The starting design is a 119-residue nanobody (VHH) with no dependable predicted position on its target, an antibiotic biosynthesis monooxygenase from Rhodospirillales. Binding has not been measured, and all structures and outcomes here are computed predictions.

Target sequence: MSHRAIVFRAECKPEFRADFIARAQRHAAVVRSEPGCIRCDVLVPVEDGNVIFLYELFDDEAALKAHSEMPYMPGWREDIAPMVITRDATFTIVTND

Starting nanobody: EVQLVESGGGLVQPGGSLRLSCAASGFDLLYYDLSWVRQAPGKGLEWVATIYALASDTDYVDSVKGRFTISRDNAKKSLYLQMNSLRAEDTAVYYCAKGYGRNSPVGYRGQGTLVTVSS

Modelled complex:
């Protein structure tokens, strides 16, 4: 069975960096409660900057799709939209699990 | 290679409707945020709508909420924009785009399709 991961990258508006991190941490806590979620991390680069990452790991493709349809996802997207300049979600397959 | 081809534009009277289509190839539409952006004559690009990867939820610029609907058909490799209750200010070249474009230039987009709303 192949785990599925999201590598989420957001370039935050400077005045919203702290707000974005706090909101992402609350989001990650909810995502971690999903039956198919292995982990959900909010990551800051070692060097200072306004690019923040989330690493989200799920059991399989079905768990990933279930996550994407959770009722809290529209609220997450709506809340972060004014905080970011860009966002990008890369969907990946774990090759060594 | 990534290709995006818009169609369905035309001349329509205020209050009318149009449905734009975007034929996409070279990538799996389900795994990307997909957007419509537009450029009115003499203006810069304006983000119109996004449908999010792996989800059915959508987001719209305020001026089109309730009038426009973005949708995706992964089997037909197509993105759509249903435009209802059209207004003169909706006149623009409309582009579909791979990615989220609300606050920044969208990287890859097609040639566009012209929508003219005029009486």
């Amino acid at each position: 069975m192949s785990h599925r991961a999201i590598v989420f990258r957001a370039e935050c508006k400077p005045e919203f960096r702290a707000d974005f991190i706090a909101r992402a941490q609350r989001h990650a806590a909810v995502v971690r409660s999903e039956p198919g979620c292995i982990r959900c991390d909010v990551l800051v680069p070692v060097e200072d900057g306004n690019v923040i990452f989330l690493y989200e790991l799920f059991d399989d493709e079905a768990a990933l799709k279930a996550h994407s349809e959770m009722p809290y996802m529209p609220g997450w997207r709506e809340d972060i939209a004014p905080m970011v300049i860009t966002r990008d979600a890369t969907f990946t397959i774990v090759t060594n699990d | 290679e990534v290709q995006l081809v818009e169609s369905g534009g035309g001349l329509v009277q205020p209050g009318g409707s149009l449905r734009l289509s975007c034929a996409a190839s070279g990538f799996d539409l389900l795994y990307y945020d997909l957007s419509w952006v537009r450029q009115a004559p003499g203006k810069g690009l304006e983000w119109v709508a996004t449908i999010y990867a792996l989800a059915s939820d959508t987001d719209y610029v305020d001026s089109v909420k309730g009038r426009f609907t973005i949708s995706r058909d992964n089997a037909k490799k197509s993105l759509y924009l249903q435009m209802n209750s059209l207004r003169a200010e909706d006149t623009a070249v409309y582009y579909c785009a791979k990615g989220y474009g609300r606050n920044s230039p969208v990287g890859y987009r097609g040639q566009g399709t012209l929508v003219t709303v005029s009486s």

Residues are numbered sequentially along each chain, not by an antibody scheme. Each step makes a replacement in the incumbent, the best design so far, and ranks the variant against it. CDR1, CDR2 and CDR3 are the nanobody's binding loops.

## Step 1: Y52D

Binder Tyr52 in CDR2, whose contacts are undefined, becomes aspartate. The predicted effect on binding is unfavorable. The variant has no settled pose either, so contacts cannot explain the cost of trading a large ring for a short acid.

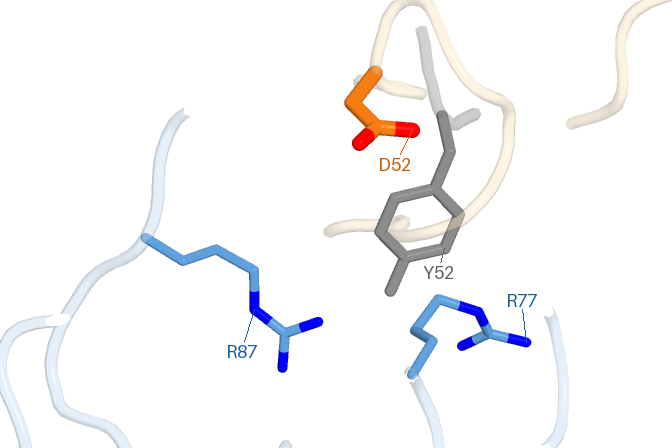
Y52D, with the old side chain in gray, the new one in orange, and target Arg77 and Arg87 in blue. Dashes in these pictures mark polar contacts in a single prediction; only those that persist from model to model count as bonds in the text.

## Step 2: L54H

Histidine replaces binder Leu54, a CDR2 residue with no assignable partners. Grafting L54H onto the incumbent is predicted to loosen its grip. Placement stays uncertain, leaving a preference for a nonpolar side chain only a guess.

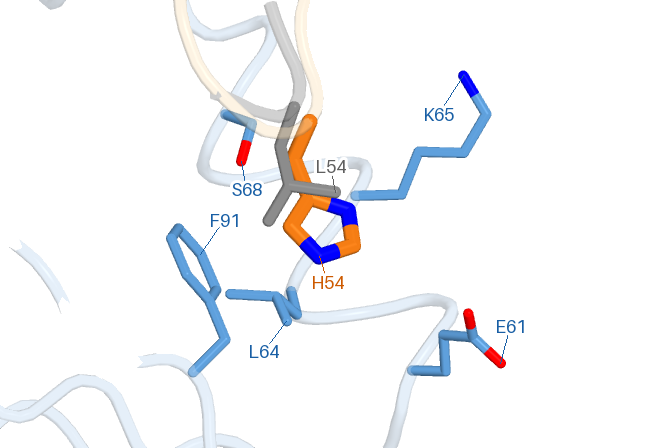
L54H with target Glu61, Leu64, Lys65, Ser68 and Phe91.

## Step 3: Y52R

Binder Tyr52 now becomes arginine, which is long and positively charged. The variant is modelled as a compromised binder. No trustworthy pose emerges to show whether charge or shape is responsible.

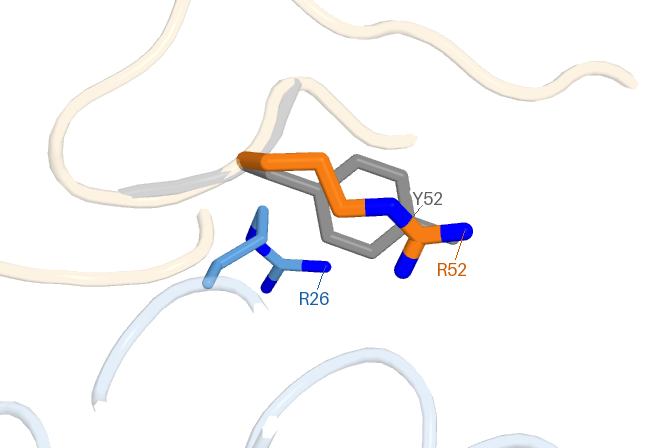
Y52R with target Arg26, the old binder laid onto the new pose.

## Step 4: A53Q

Binder Ala53 in CDR2, also without defined contacts, grows into glutamine. The computed interaction loses strength against the incumbent. The longer, polar side chain may be hard to accommodate, though the structure is too uncertain to tell.

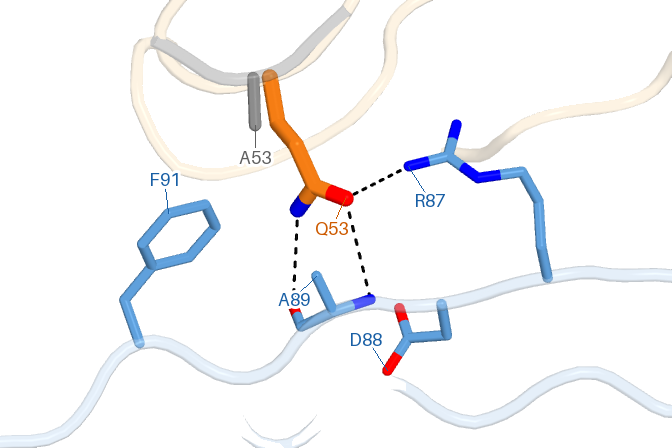
A53Q with target Arg87, Asp88, Ala89 and Phe91.

## Step 5: A53K

The same binder alanine becomes lysine, adding length and positive charge. The prediction is unfavorable. The pose remains unresolved, but since neutral glutamine also ranks lower, size is a likelier common cause than charge.

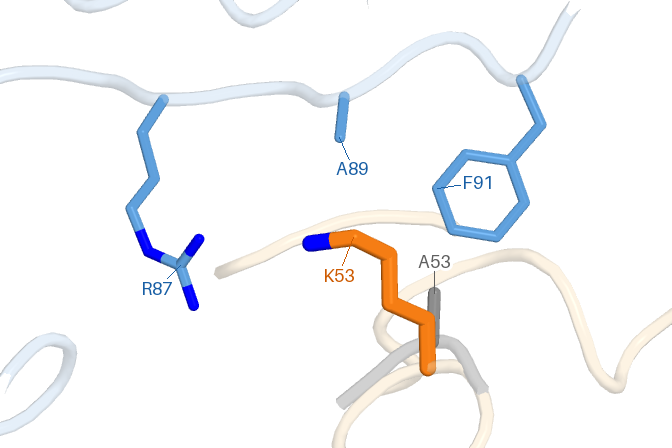
A53K with target Arg87, Ala89 and Phe91.

## Step 6: Y31V

In CDR1, valine replaces binder Tyr31, whose partners are unknown. The modelled grip on the target loosens. Valine gives up both ring and hydroxyl, and without a reliable pose their contributions cannot be read.

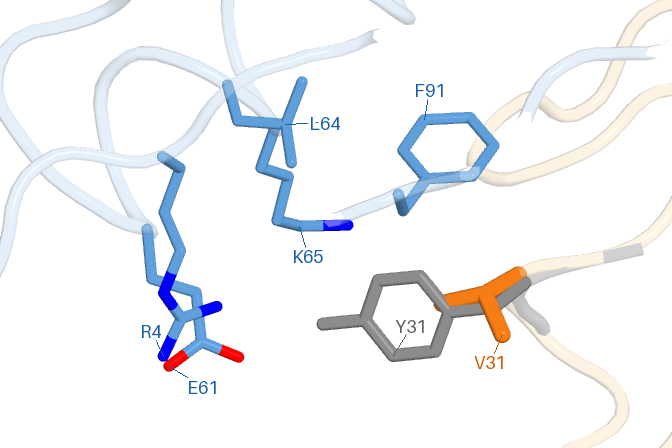
Y31V with target Arg4, Glu61, Leu64, Lys65 and Phe91.

## Step 7: N103R

Binder Asn103 in CDR3, with no established contacts, becomes the longer, charged arginine. This variant behaves in the prediction as a poorer binder. Its position is also uncertain, so no structural reason is available.

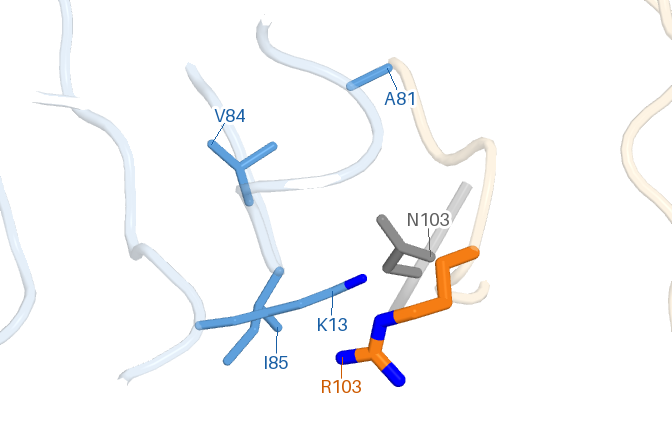
N103R with target Lys13, Ala81, Val84 and Ile85.

## Step 8: Y52E

Glutamate takes the place of binder Tyr52, still without known partners. The predicted interaction keeps about the strength of the incumbent, and the replacement is not carried forward.

Binder Glu52 does have defined contacts: it lies against target Arg77 and forms salt bridges with target Arg77 and Arg87. One methylene longer than aspartate, it may reach these arginines more easily. Pairing charges also means stripping water from them, which could explain why the bridges bring no net gain.

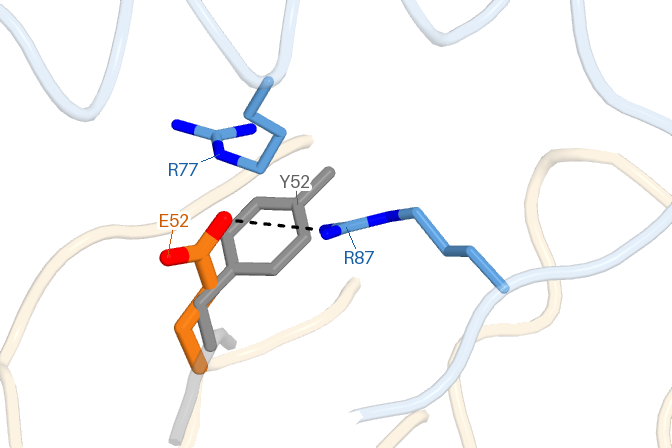
Y52E with target Arg77 and Arg87.

## Step 9: Y52A

Binder Tyr52 is cut back to alanine. The computed effect is unfavorable, and the starting design remains the incumbent. No contacts can be assigned, but the result fits the idea that this position needs reach.

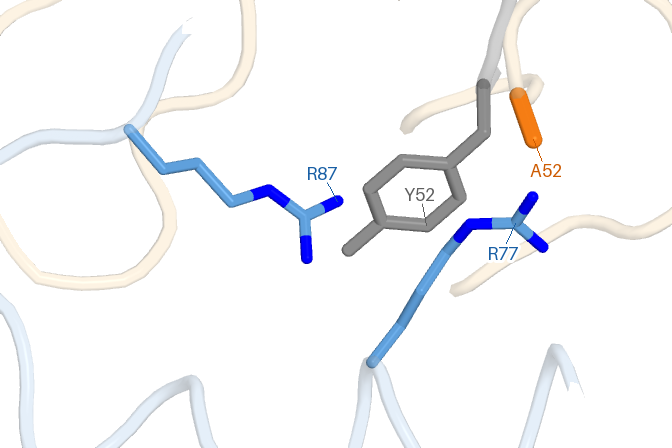
Y52A with target Arg77 and Arg87.

## Step 10: D57Y

Binder Asp57 in CDR2, without defined contacts, becomes tyrosine. Grafting D57Y onto the incumbent greatly improves its predicted grip, and this variant becomes the incumbent.

The nanobody now has a well-defined pose. Its Tyr57 hydrogen-bonds to the backbone of target Glu69 and Met70, where a helix gives way to a loop, and rests against target Glu69 and Pro74. Tyrosine probably suits this spot because its ring can cover the proline while its hydroxyl meets exposed backbone. Removing a negative charge near target Glu69 may help too.

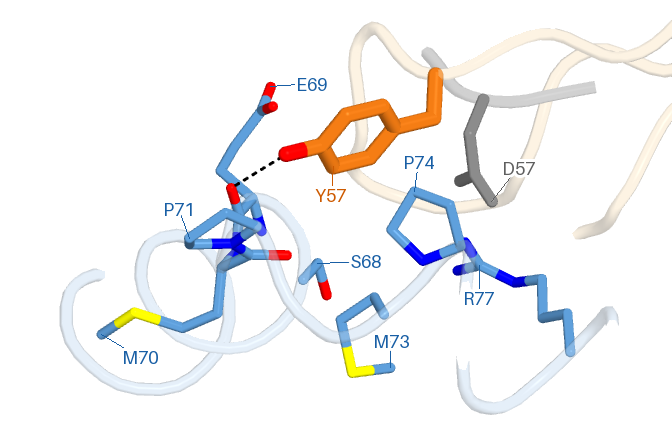
D57Y with target residues including Glu69, Met70 and Pro74.

## Step 11: Y52D

With D57Y in place, binder Tyr52 leans on target Arg77, and aspartate is tried here again. The variant is modelled as a severely compromised binder, and the defined pose is lost. An acid beside arginine looks attractive, but aspartate is probably too short to replace the broad contact of a ring.

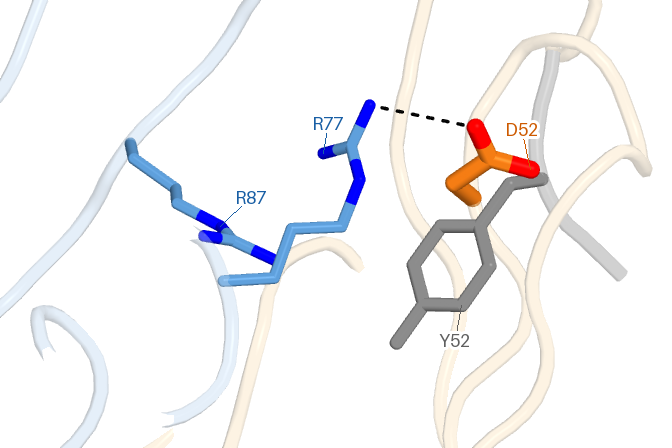
Y52D with target Arg77 and Arg87.

## Step 12: Y31F

Phenylalanine replaces binder Tyr31, which hydrogen-bonds to target Arg4 and Glu61 and sits against target Phe91. The predicted interaction is weaker than the incumbent's. The ring still meets Phe91, but both hydrogen bonds disappear. As only the hydroxyl is removed, those bonds likely account for the difference.

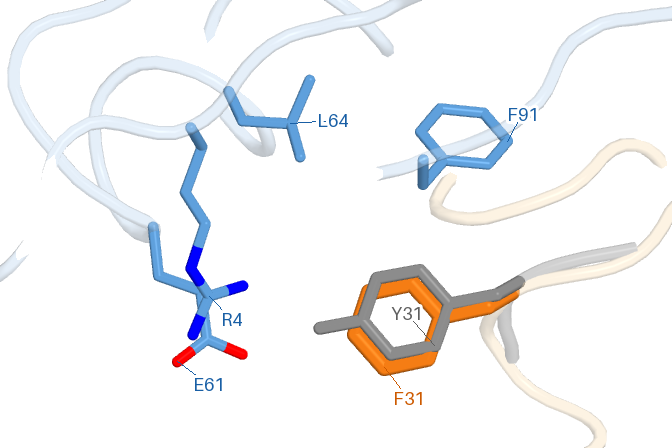
Y31F with target Arg4, Glu61, Leu64 and Phe91.

## Step 13: A53L

Binder Ala53, in contact with target Phe91, becomes leucine. The prediction is strongly unfavorable, and the nanobody can no longer be placed reliably. Polar, charged and nonpolar replacements have all ranked below alanine, suggesting room for little more than a methyl group.

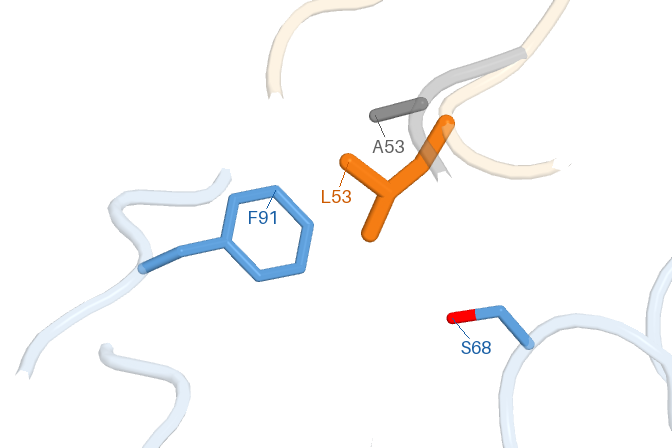
A53L laid onto the earlier design's pose, with target Ser68 and Phe91.

## Step 14: S104M

Binder Ser104 in CDR3, which just grazes target Arg87, becomes methionine. The replacement loosens the computed grip. Methionine only brushes target Ile85 and Arg87, so it may add a flexible, greasy side chain without burying it. Such faint contacts leave the reason uncertain.

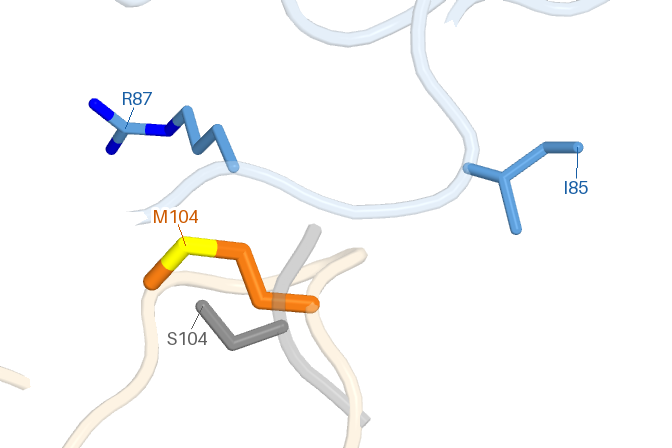
S104M with target Ile85 and Arg87.

## Step 15: D33Q

Glutamine replaces binder Asp33 in CDR1, which forms a salt bridge with target Arg87. The variant is predicted to be a far poorer binder, with no settled pose. A neutral amide can make hydrogen bonds but cannot balance arginine's charge, so the ion pair probably helps hold the nanobody in place.

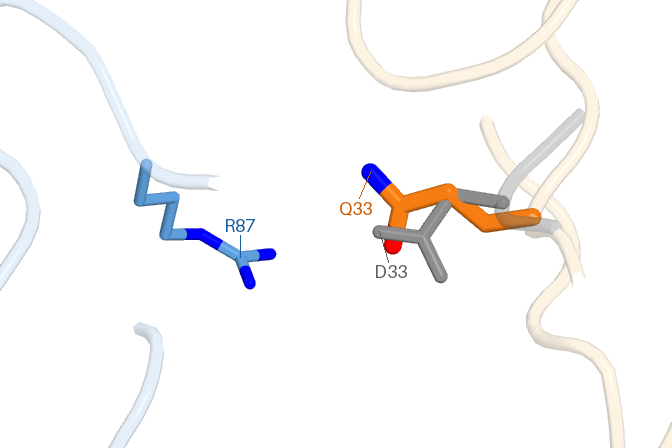
D33Q laid onto the earlier design's pose, with target Arg87.

## Step 16: D33F

Binder Asp33, the partner of target Arg87, next becomes phenylalanine. The modelled interaction loses much of its strength, and placement is again uncertain. Aromatic rings can stack on arginine, but here a bulky ring seems no substitute for a compact acid.

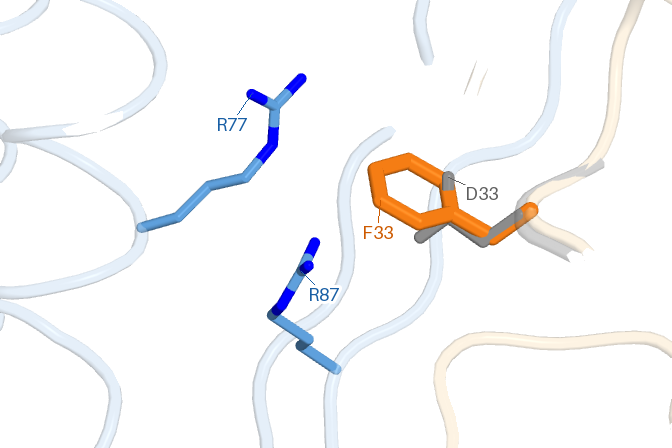
D33F laid onto the earlier design's pose, with target Arg77 and Arg87.

## Step 17: Y52I

Isoleucine replaces binder Tyr52, whose ring lies against target Arg77. The expected effect on binding is unfavorable.

Isoleucine keeps the Arg77 contact, but the change spreads. Binder Tyr57 now touches target Arg77 as well, while losing its packing against target Glu69 and its hydrogen bonds to the Glu69 and Met70 backbone. The ring at position 52 may therefore help keep its neighbour seated.

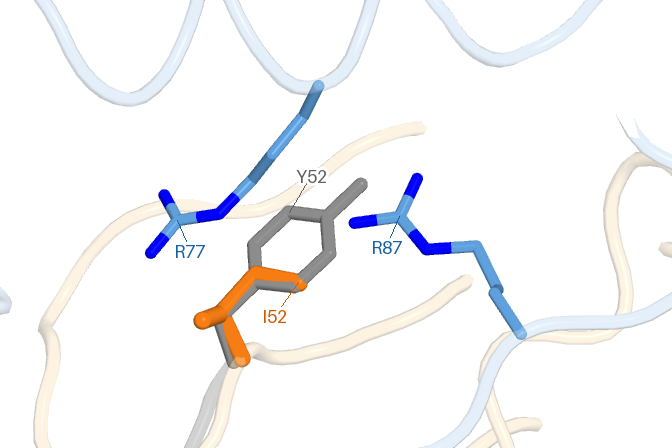
Y52I with target Arg77 and Arg87.

## Step 18: Y57F

Phenylalanine replaces binder Tyr57, which bonds to the backbone of target Glu69 and Met70 and lies against Glu69 and Pro74. Grafting Y57F onto the incumbent weakens its predicted hold. The new ring contacts all three target residues but makes neither hydrogen bond, which suggests that packing supplies only part of tyrosine's value.

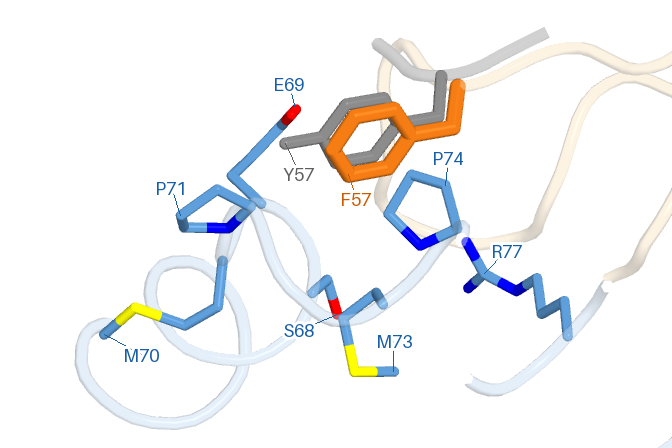
Y57F with target residues including Glu69, Met70 and Pro74.

## Step 19: A55S

Binder Ala55 in CDR2, resting against target Ser68, becomes serine. The variant is modelled as an improved binder and becomes the incumbent. Serine keeps the Ser68 contact and adds one with target Glu69. No hydrogen bond is assigned to it, so the gain may reflect a closer fit to this polar stretch of helix.

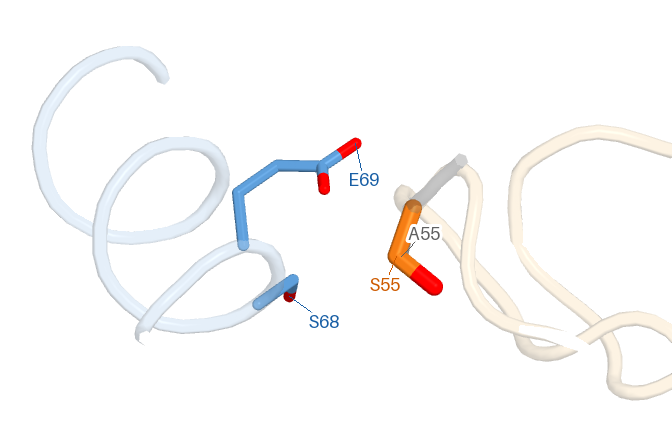
A55S with target Ser68 and Glu69.

## What the target wants

The best design of the series is D57Y+A55S, predicted to bind far better than the start and with a confidently modelled interface.

Final sequence: EVQLVESGGGLVQPGGSLRLSCAASGFDLLYYDLSWVRQAPGKGLEWVATIYALSSYTDYVDSVKGRFTISRDNAKKSLYLQMNSLRAEDTAVYYCAKGYGRNSPVGYRGQGTLVTVSS

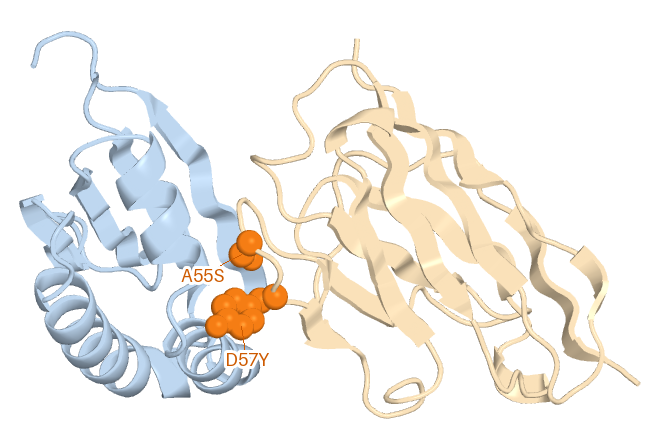
The whole final complex, with the target pale blue, the binder pale orange, and binder Ser55 and Tyr57 as orange spheres.

The predictions favor an interface carried mainly by CDR2 and CDR1. Binder position 57 gives the largest gain, with a tyrosine that covers target Pro74 and bonds to the Glu69 and Met70 backbone. Binder position 31 also favors tyrosine, its ring on target Phe91 and its hydroxyl reaching target Arg4 and Glu61.

Two other target arginines call for different partners. Arg87 pairs with binder Asp33, where both uncharged alternatives are very costly. Arg77 is served by binder Tyr52; glutamate ranks about equally, but is tested only in the starting design.

Small side chains suit binder positions 53 and 55: alanine against target Phe91, and serine against target Ser68 and Glu69. Between them, binder Leu54 lies on target Leu64, Lys65 and Phe91 and is preferred to histidine. Binder Ser56 hydrogen-bonds to target Glu69, and binder Tyr100 contacts target Arg87, though neither is tested. Binder Ser104 ends up against target Thr86.

On the binder, the predictions argue against enlarging Ala53, neutralizing Asp33, putting a short, branched or positive side chain at 52, or introducing arginine at 103 or methionine at 104. At 31 and 57, they favor keeping the whole tyrosine, hydroxyl included.